# Designing a Binder for the Tryptophan Face of TusB

An exposed tryptophan is the landmark of this site. It sits on a target helix among other nonpolar side chains, with charged residues close by and a polar strand alongside. A binder therefore has to cover greasy surface, satisfy charges and offer hydrogen bonds, all within a small area.

The target is the sulfurtransferase complex subunit TusB from Aliagarivorans, possibly a single domain of it. TusB belongs to a protein relay that passes sulfur along for the modification of transfer RNA.

Target sequence: MLHILRHGAGSQQFAECLSALSGDDLLLLIEDGVYASNGFNEQISELDQQQRLYVLSADLDARGLKNGIGQCLDFAGWVRLLESTPSNLTW

Starting binder, a 91-residue helical miniprotein: SNLEELRFLLGMVAILIAMGMSAREARKEALRLARKEGVKLTKKKKKVVNKYAKKAAKKKISFDDAQDDVRKEADSYRDYIADDDDDDDDN

The predicted pose of the binder on its target:
Amino acid sequence: MLHILRHGAGSQQFAECLSALSGDDLLLLIEDGVYASNGFNEQISELDQQQRLYVLSADLDARGLKNGIGQCLDFAGWVRLLESTPSNLTW
Amino acid sequence: SNLEELRFLLGMVAILIAMGMSAREARKEALRLARKEGVKLTKKKKKVVNKYAKKAAKKKISFDDAQDDVRKEADSYRDYIADDDDDDDDN
């Protein structure tokens, strides 16, 4: 399953999303969620070490953020990620 | 395959609509990104993209609905797109 997270650390949606992740689920950070790629969250860092973390580059650029952890995707990469996963859920 | 390329194009449209773009903006941006990715933009594919952009915008498609909606929409054009070999619209 692909989880798409639009909210940063400290939000209820962030906490609920991370609690819902299972062993093979992938996480894509978009909108304000991209701040977590530049933050200090242990679970997010573990996902990146497992190559399960993705970040939308357009939202990093829009917020003036440098690349942090996670694999950066453009919109085409997002579409391909959706095509490769059986289901998705947005937070 | 032609169906896979169509699904990719419609996926681009759906995501852009869900982000808040108008049908016209989403169509233009999806075609631009698809060309950058090397997708062959035939007359048939462009017609389907235009129709879907209008449909997705009218029903205000969300991220959660996008994946299933795109699969269903692309499948409805399966026979129409199956032998698409119109290459008169390269650039």
């Amino acid at each position: 399953m692909l989880h798409i997270l639009r909210h940063g650390a400290g939000s209820q949606q962030f906490a609920e999303c991370l609690s819902a992740l299972s062993g093979d689920d992938l996480l894509l950070l978009i909108e304000d969620g991209v701040y977590a790629s530049n933050g200090f969250n242990e679970q997010i860092s573990e996902l990146d070490q497992q190559q399960r973390l993705y970040v939308l580059s357009a939202d990093l650029d829009a917020r003036g953020l440098k690349n942090g952890i996670g694999q950066c995707l453009d919109f085409a990469g997002w579409v391909r990620l959706l095509e490769s996963t059986p289901s998705n859920l947005t937070w | 395959s032609n169906l896979e390329e169509l699904r990719f194009l419609l996926g681009m449209v759906a995501i852009l609509i869900a982000m808040g773009m108008s049908a016209r903006e989403a169509r233009k941006e999806a075609l631009r990104l698809a060309r950058k990715e090397g997708v062959k933009l035939t007359k048939k594919k462009k017609k389907v993209v235009n129709k879907y952009a209008k449909k997705a915008a009218k029903k205000k498609i969300s991220f959660d609905d996008a994946q299933d909606d795109v699969r269903k929409e692309a499948d409805s054009y399966r026979d129409y797109i199956a032998d698409d070999d119109d290459d008169d619209d390269d650039n």

All structures and binding effects described here were computed; none was measured in an experiment.

The landmark is the target's Trp78. Its helix also carries Phe75, Ala76, Val79 and Leu82, which are nonpolar, and Arg80 and Glu83, which are charged. The neighboring strand contains Asn88, Leu89 and Thr90. In the starting model, helix 1 of the binder covered the nonpolar helix face with Phe8, Met12, Ile15, Leu16 and Met19. Helix 2 added Leu33 and Glu37, and helix 4 reached the strand region with Phe63, Asp64, Gln67 and Arg71.

Each round compared a variant with the template, meaning the best design so far. A variant became the new template only if it was predicted to be better.

## Three contact points: helices 4, 1 and 2

Round 1 placed arginine in place of Phe63. The substitution was predicted to impair binding, and the template was kept. On helix 4 of the binder, Phe63 had packed against the target's Arg6, Ile30, Trp78 and Thr90. The model could not place the arginine variant reliably, so its new contacts are unknown. A likely reason is charge: arginine brought a positive group to a partly nonpolar spot that already held the target's Arg6.

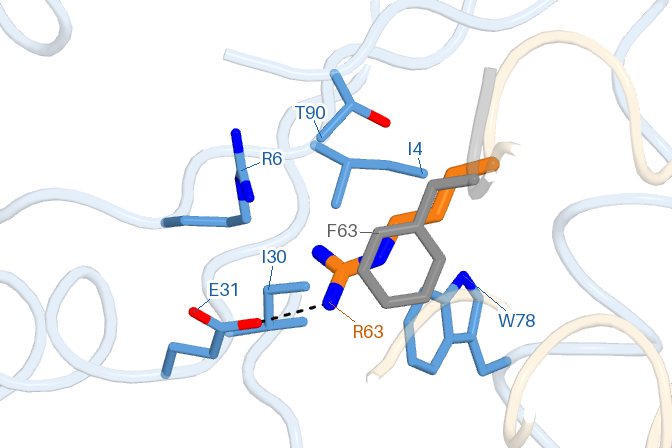
Arginine in place of the binder's Phe63, with the old side chain in gray, the new one in orange and target residues including Ile30, Trp78 and Thr90 in blue. Here and below, any dashes link polar atoms that lie close in one sampled model; the description keeps to bonds found in a majority of the models.

Round 2 made a pair of substitutions, lysine in place of Phe8 and methionine in place of Asp64. Together they were computed to be unfavorable, and the template stayed. Phe8, on helix 1, had packed on the target's Ala76, Val79 and Arg80, and its backbone had hydrogen-bonded to Glu83. Asp64, on helix 4, had hydrogen-bonded to Thr90. The variant had no dependable predicted placement. Lysine gave up aromatic surface and methionine gave up hydrogen bonding, but this round alone cannot divide the loss between them.

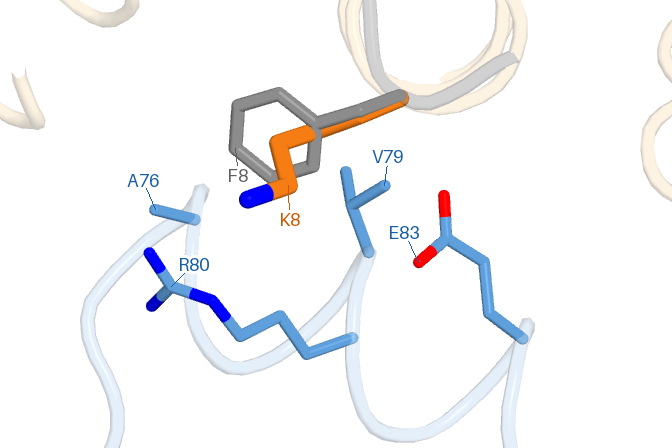
Lysine in place of the binder's Phe8, laid onto the earlier design's pose, near the target's Ala76, Val79, Arg80 and Glu83.

Round 3 put arginine in place of Glu37. A loss in affinity was predicted, so the template did not change. Glu37, on helix 2, had formed a salt bridge with the target's Arg80 and packed on Ala76, even though the like-charged Asp74 was close. The new side chain's position could not be modelled with confidence. Reversing the charge probably replaced attraction to Arg80 with repulsion, and any attraction to Asp74 did not appear to make up for it.

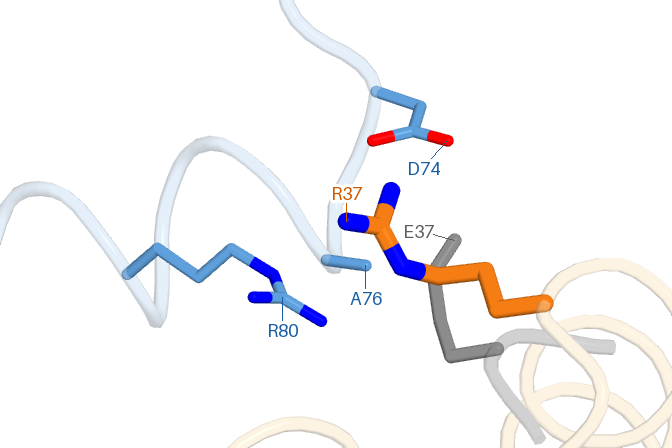
Arginine in place of the binder's Glu37, near the target's Asp74, Ala76 and Arg80.

## Helix 4 along the strand, and helix 3

Round 4 tested alanine in place of Asp64. It was predicted to be damaging, and the template was retained. The aspartate side chain had hydrogen-bonded to both the backbone and the side chain of the target's Thr90. Alanine's own contacts could not be read from the uncertain model, but its side chain cannot form hydrogen bonds, which may account for the loss.

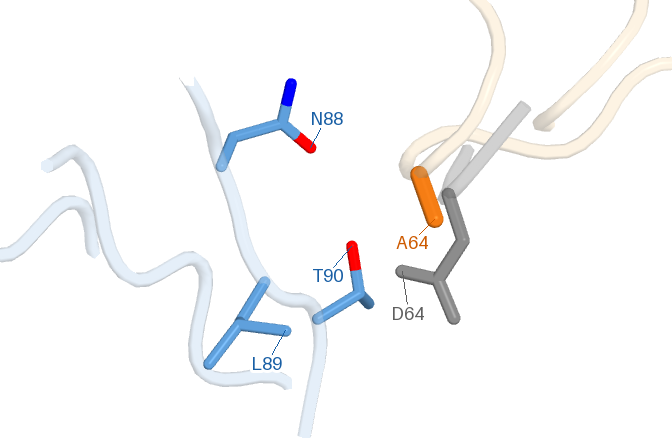
Alanine in place of the binder's Asp64, near the target's Asn88, Leu89 and Thr90.

Round 5 introduced aspartate in place of Asn50. The predicted effect on binding was close to nil, and the template was left as it was. Position 50 lies on helix 3 and had no lasting contact with the target before or after the substitution. Elsewhere, Ile15 of the binder no longer packed on the target's Val79. The distance from the target fits the neutral result.

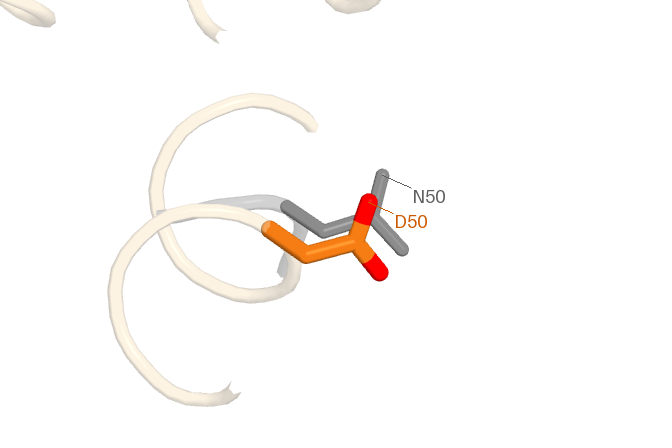
Aspartate in place of the binder's Asn50, where no target residue is close enough to be drawn.

Round 6 put leucine in place of Gln67. The change was predicted to be tolerated, with binding about equal to the template's, and it was not carried forward. On helix 4, Gln67 had hydrogen-bonded to the backbone of the target's Leu82 and Thr85 and to Asn88, while packing on Ser87. Leucine packed on Leu82 instead. The new nonpolar contact may have offset the lost hydrogen bonds.

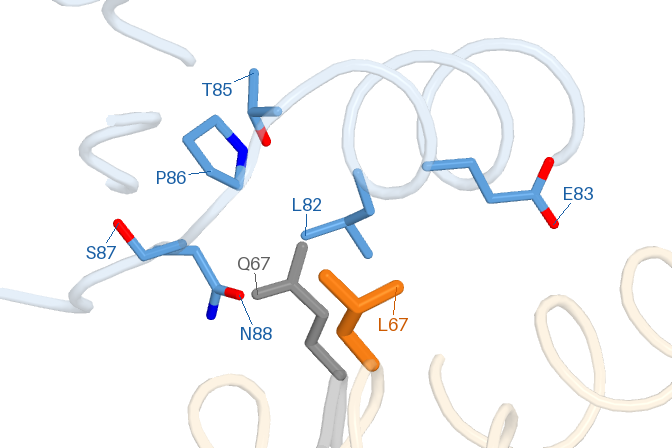
Leucine in place of the binder's Gln67, near target residues including Leu82, Thr85, Ser87 and Asn88.

## Helix 1 and the start of helix 2

Round 7 placed asparagine in place of Phe8. It was computed to be unfavorable, and the template was kept. The phenylalanine had covered the target's Ala76, Val79 and the side chain of Arg80. Asparagine had no trustworthy placement in the model. Being smaller and polar, it was probably a poor substitute on this largely nonpolar patch.

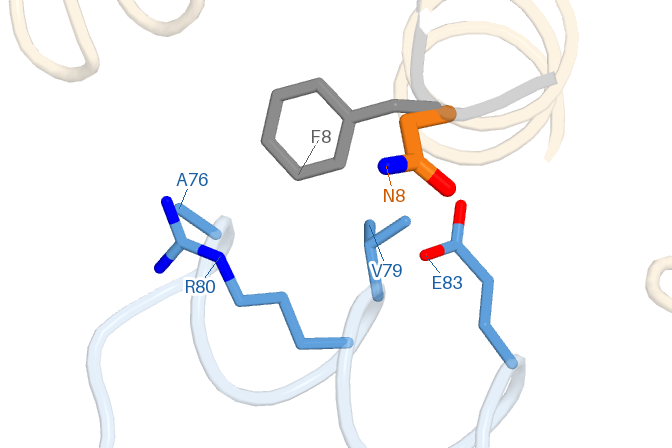
Asparagine in place of the binder's Phe8, laid onto the earlier design's pose, near the target's Ala76, Val79, Arg80 and Glu83.

Round 8 swapped in lysine in place of Arg27. Predicted binding was essentially unchanged, and the template stayed in use. This helix 2 position made no steady contact with the target with either residue. The substitution also preserved the positive charge, so a neutral result is unsurprising.

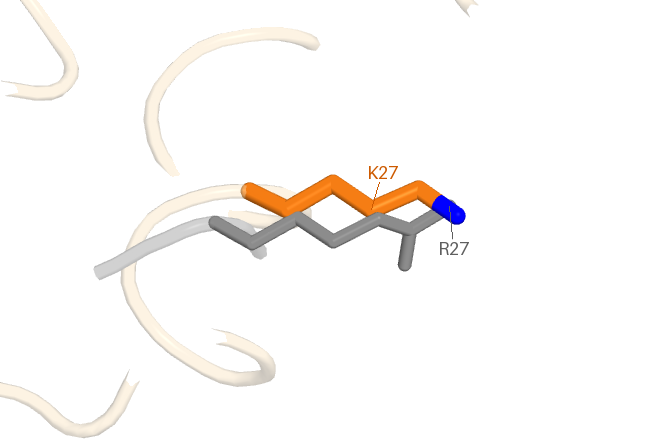
Lysine in place of the binder's Arg27, where no target residue is close enough to be drawn.

Round 9 tested alanine in place of Arg7. This was expected to reduce affinity, and the template was retained. Arg7, on helix 1, had only grazed the target's Glu83, and the alanine variant could not be placed securely. Losing a positive charge near a negative one may have contributed, although so light a contact does not fully explain the result.

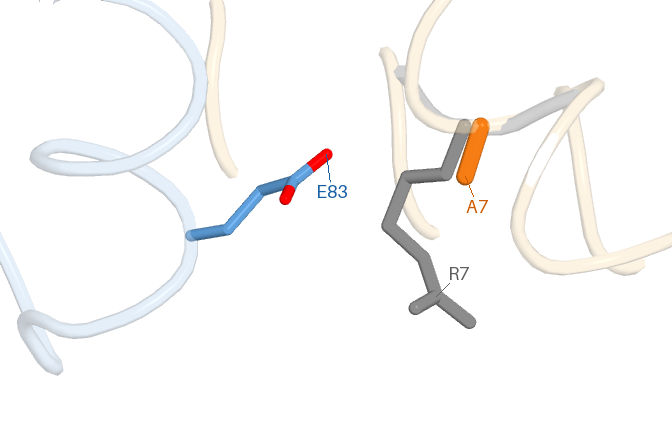
Alanine in place of the binder's Arg7, near the target's Glu83.

Round 10 put serine in place of Ile15. The substitution was predicted to impair binding, and the template did not change. Near the middle of helix 1, Ile15 had packed against the target's Phe75, Trp78, Val79 and Leu82. The model gave no reliable position for serine. A small polar side chain probably could not replace isoleucine's nonpolar surface among these neighbors.

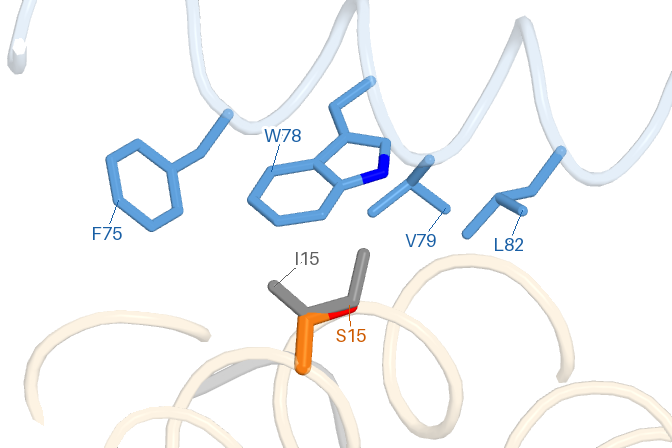
Serine in place of the binder's Ile15, laid onto the earlier design's pose, near the target's Phe75, Trp78, Val79 and Leu82.

## Positions 64 and 63 on helix 4

Round 11 introduced leucine in place of Asp64. It was predicted to be damaging, and the template was kept. Leucine is larger than the alanine of round 4, but it likewise cannot hydrogen-bond to Thr90 through its side chain. That shared limitation is a plausible cause, though the leucine model was too uncertain to show its actual contacts.

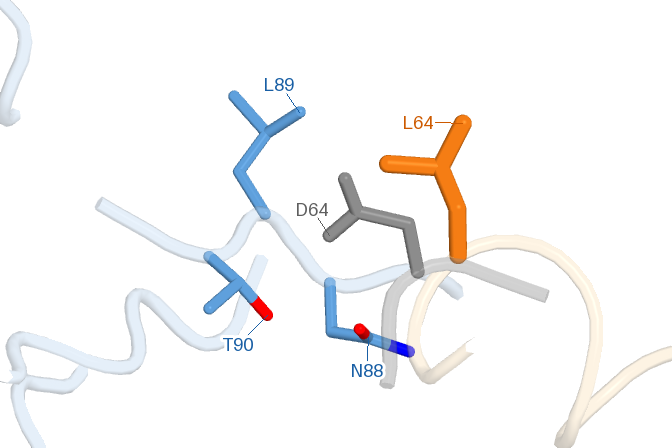
Leucine in place of the binder's Asp64, near the target's Asn88, Leu89 and Thr90.

Round 12 placed glutamine in place of Asp64. The change was predicted to improve binding, and this variant became the template. Glutamine's side chain hydrogen-bonded to the backbone of the target's Asn88 and Thr90 and also packed on Leu89, whereas aspartate had bonded only to Thr90. Ile15 lost its packing on Val79. The longer, uncharged side chain probably suited the strand better by combining polar contacts with some nonpolar packing.

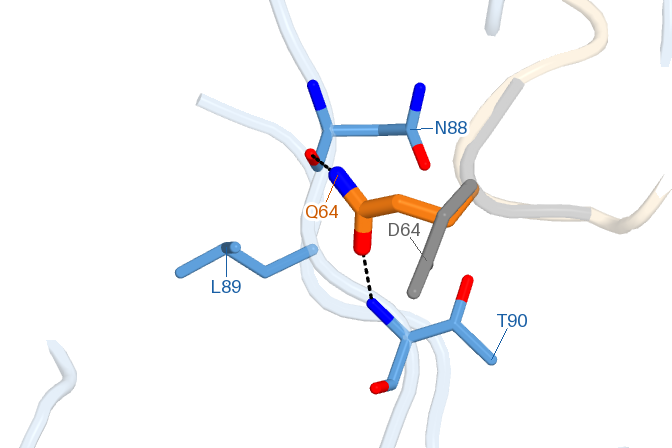
Glutamine in place of the binder's Asp64, near the target's Asn88, Leu89 and Thr90.

Round 13 put methionine in place of the new Gln64. A loss was predicted, and the glutamine template remained. Methionine made only light contact with the target's Asn88, Leu89 and Thr90, and glutamine's hydrogen bonds were gone. Length and flexibility alone thus seemed insufficient here; the side chain's ability to hydrogen-bond appeared to matter.

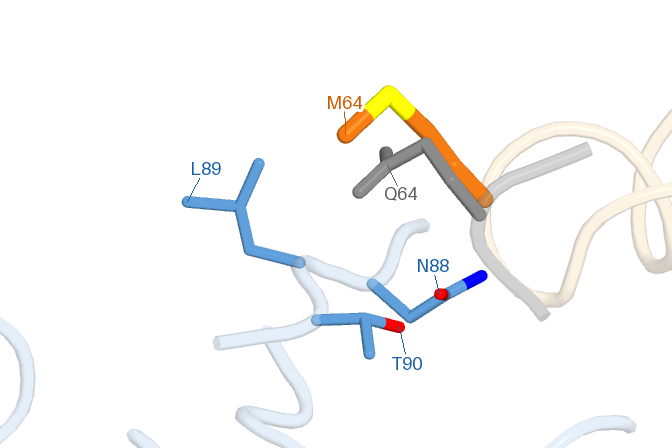
Methionine in place of the binder's Gln64, near the target's Asn88, Leu89 and Thr90.

Round 14 tested valine in place of Phe63. It was computed to be favorable, and the variant became the template. Valine's steady packing narrowed to the target's Trp78, while Met19 of the binder now packed on Trp78 as well. The smaller nonpolar side chain may have left more room around the tryptophan, although the contacts alone do not establish this.

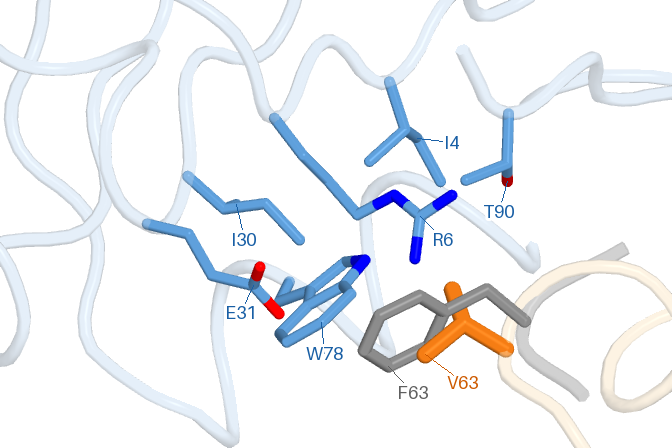
Valine in place of the binder's Phe63, near target residues including Ile4, Ile30, Trp78 and Thr90.

## The middle of helix 1

Round 15 put isoleucine in place of Gly11. Binding was predicted to be worse, so the template stayed. Glycine had only brushed the target's Val79, whereas isoleucine packed on Val79 and Glu83. Met12 and Leu33 also gained packing on Phe75, and Arg71 gained packing on Pro86. In exchange, Phe8 lost its packing on Ala76, and Arg71 lost a hydrogen bond to the backbone of Leu82. These mixed changes do not clearly explain the loss.

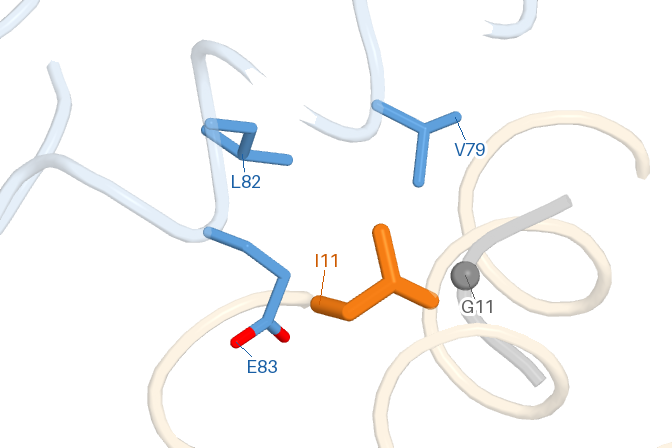
Isoleucine in place of the binder's Gly11, near the target's Val79, Leu82 and Glu83.

Round 16 placed tryptophan in place of Met12. A large loss in affinity was predicted, and the template was kept. Met12 had packed on the target's Ala76 and Val79. The tryptophan variant had no dependable placement, so what it touched is unknown. The likeliest problem is bulk: a large, rigid ring system took the place of a slimmer, flexible side chain.

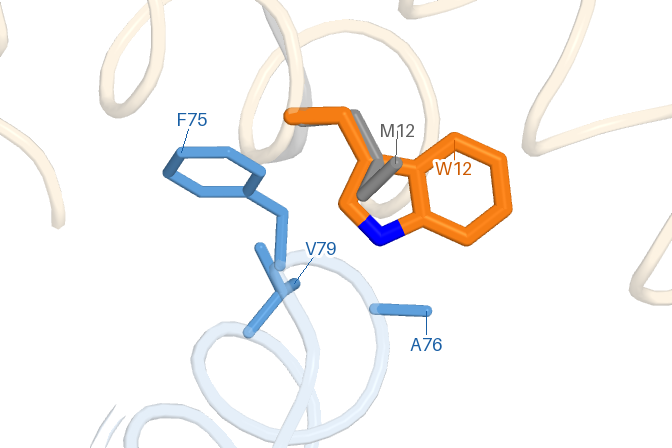
Tryptophan in place of the binder's Met12, near the target's Phe75, Ala76 and Val79.

## Positions 63 and 70 on helix 4

Round 17 introduced alanine in place of Val63. It was expected to reduce affinity, and the valine template remained. Valine had packed on the target's Trp78, while alanine made only faint contact with Trp78, Asn88 and Thr90. Alanine was probably too small to cover the tryptophan well.

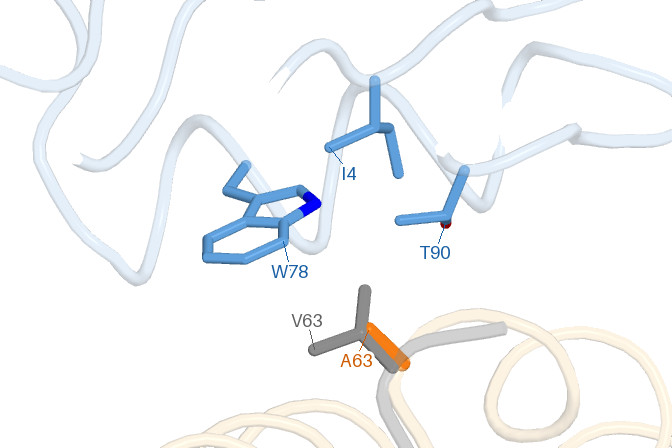
Alanine in place of the binder's Val63, near the target's Ile4, Trp78 and Thr90.

Round 18 put alanine in place of Val70. A large improvement in binding was predicted, and the variant became the template. Neither residue had a steady contact with the target. Elsewhere, Met19 gained packing on the target's Ile30 and Gln64 gained a hydrogen bond to Thr90, but a backbone hydrogen bond from Gln64 to Asn88 and those from Gln67 to Thr85 disappeared. This exchange does not account for so large an effect. An indirect influence through the binder's own packing is possible, but was not shown.

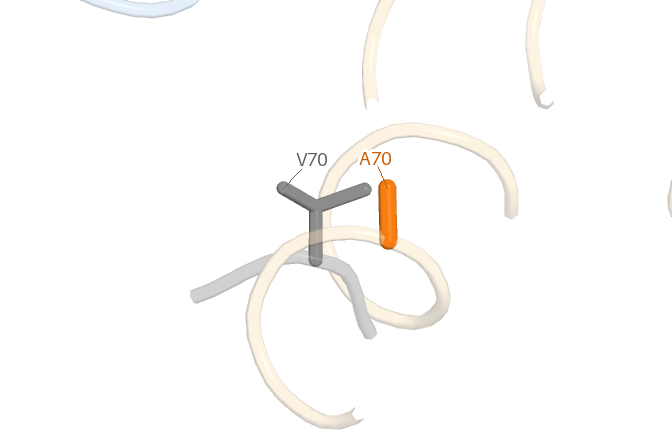
Alanine in place of the binder's Val70, where no target residue is close enough to be drawn.

## Positions 11 and 15 on helix 1

Round 19 combined isoleucine in place of Gly11 with leucine in place of Ile15. The pair was predicted to be advantageous, and it was carried forward. Ile11 packed on the target's Val79 and Glu83. Leu15 kept the contacts that Ile15 had made with Phe75, Trp78 and Leu82. Met12 gained packing on Phe75, and Gln67 gained hydrogen bonds to Glu83 and Asn88, while Gln64 lost one to Thr90. Isoleucine at position 11 had been unfavorable in round 15, but that test used an earlier template. Since leucine at position 15 was never tested alone, the gain belongs to the combination.

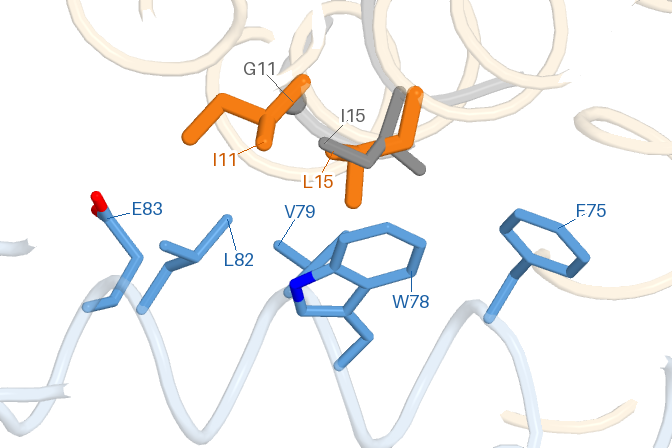
Isoleucine in place of the binder's Gly11 and leucine in place of its Ile15, near the target's Phe75, Trp78, Val79, Leu82 and Glu83.

## The overall best design

The variant from round 19 was the overall best, with a large predicted gain over the starting binder. It carried Ile11, Leu15, Val63, Gln64 and Ala70, and its interface was modelled with confidence.

Best binder sequence: SNLEELRFLLIMVALLIAMGMSAREARKEALRLARKEGVKLTKKKKKVVNKYAKKAAKKKISVQDAQDDARKEADSYRDYIADDDDDDDDN

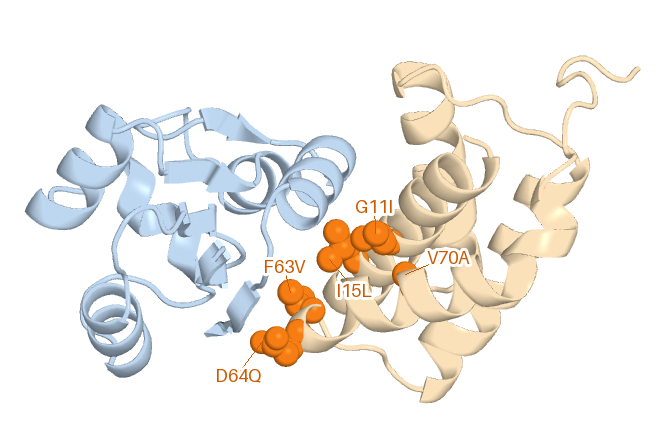
The whole final complex, with the target in pale blue, the binder in pale orange and the side chains that differ from the start shown as orange spheres.

## What this target wants from a binder

The predictions favor a nonpolar ridge on helix 1, set against the target's Phe75, Ala76, Trp78, Val79 and Leu82. Position 8 favored phenylalanine over asparagine; lysine also did poorly there, but only alongside a second substitution. Position 12 favored methionine and strongly disfavored tryptophan. Position 15 called for a nonpolar side chain: serine was unfavorable, while leucine did well in combination with Ile11. Isoleucine at position 11 remains dependent on its setting. Leu16 and Met19 also packed on this face but were never varied.

Charges need to match their partners. Glutamate at position 37 was favored opposite the target's Arg80, and arginine there was not. Arg7, close to Glu83, was worth keeping according to the model. In the best design, Arg71 also formed a salt bridge with Glu83, though that position was not tested.

On helix 4, position 63 favored valine, a modest nonpolar side chain against Trp78. Phenylalanine ranked below it, as did alanine, and arginine was worse than phenylalanine. Position 64 favored glutamine, which could hydrogen-bond along the strand at Asn88 and Thr90. Aspartate was second to it, and the side chains unable to do this, alanine, leucine and methionine, were disfavored. Position 67 was more forgiving, with glutamine and leucine predicted to be about equal.

Away from the target, the mild changes at positions 27 and 50 mattered little, yet alanine at position 70 brought a large predicted gain that the contacts do not explain. The predictions therefore favor avoiding bulk at position 12, polar replacements on the helix 1 ridge, reversed charge at position 37 and purely nonpolar side chains at position 64, while leaving room to test positions that never touch the target.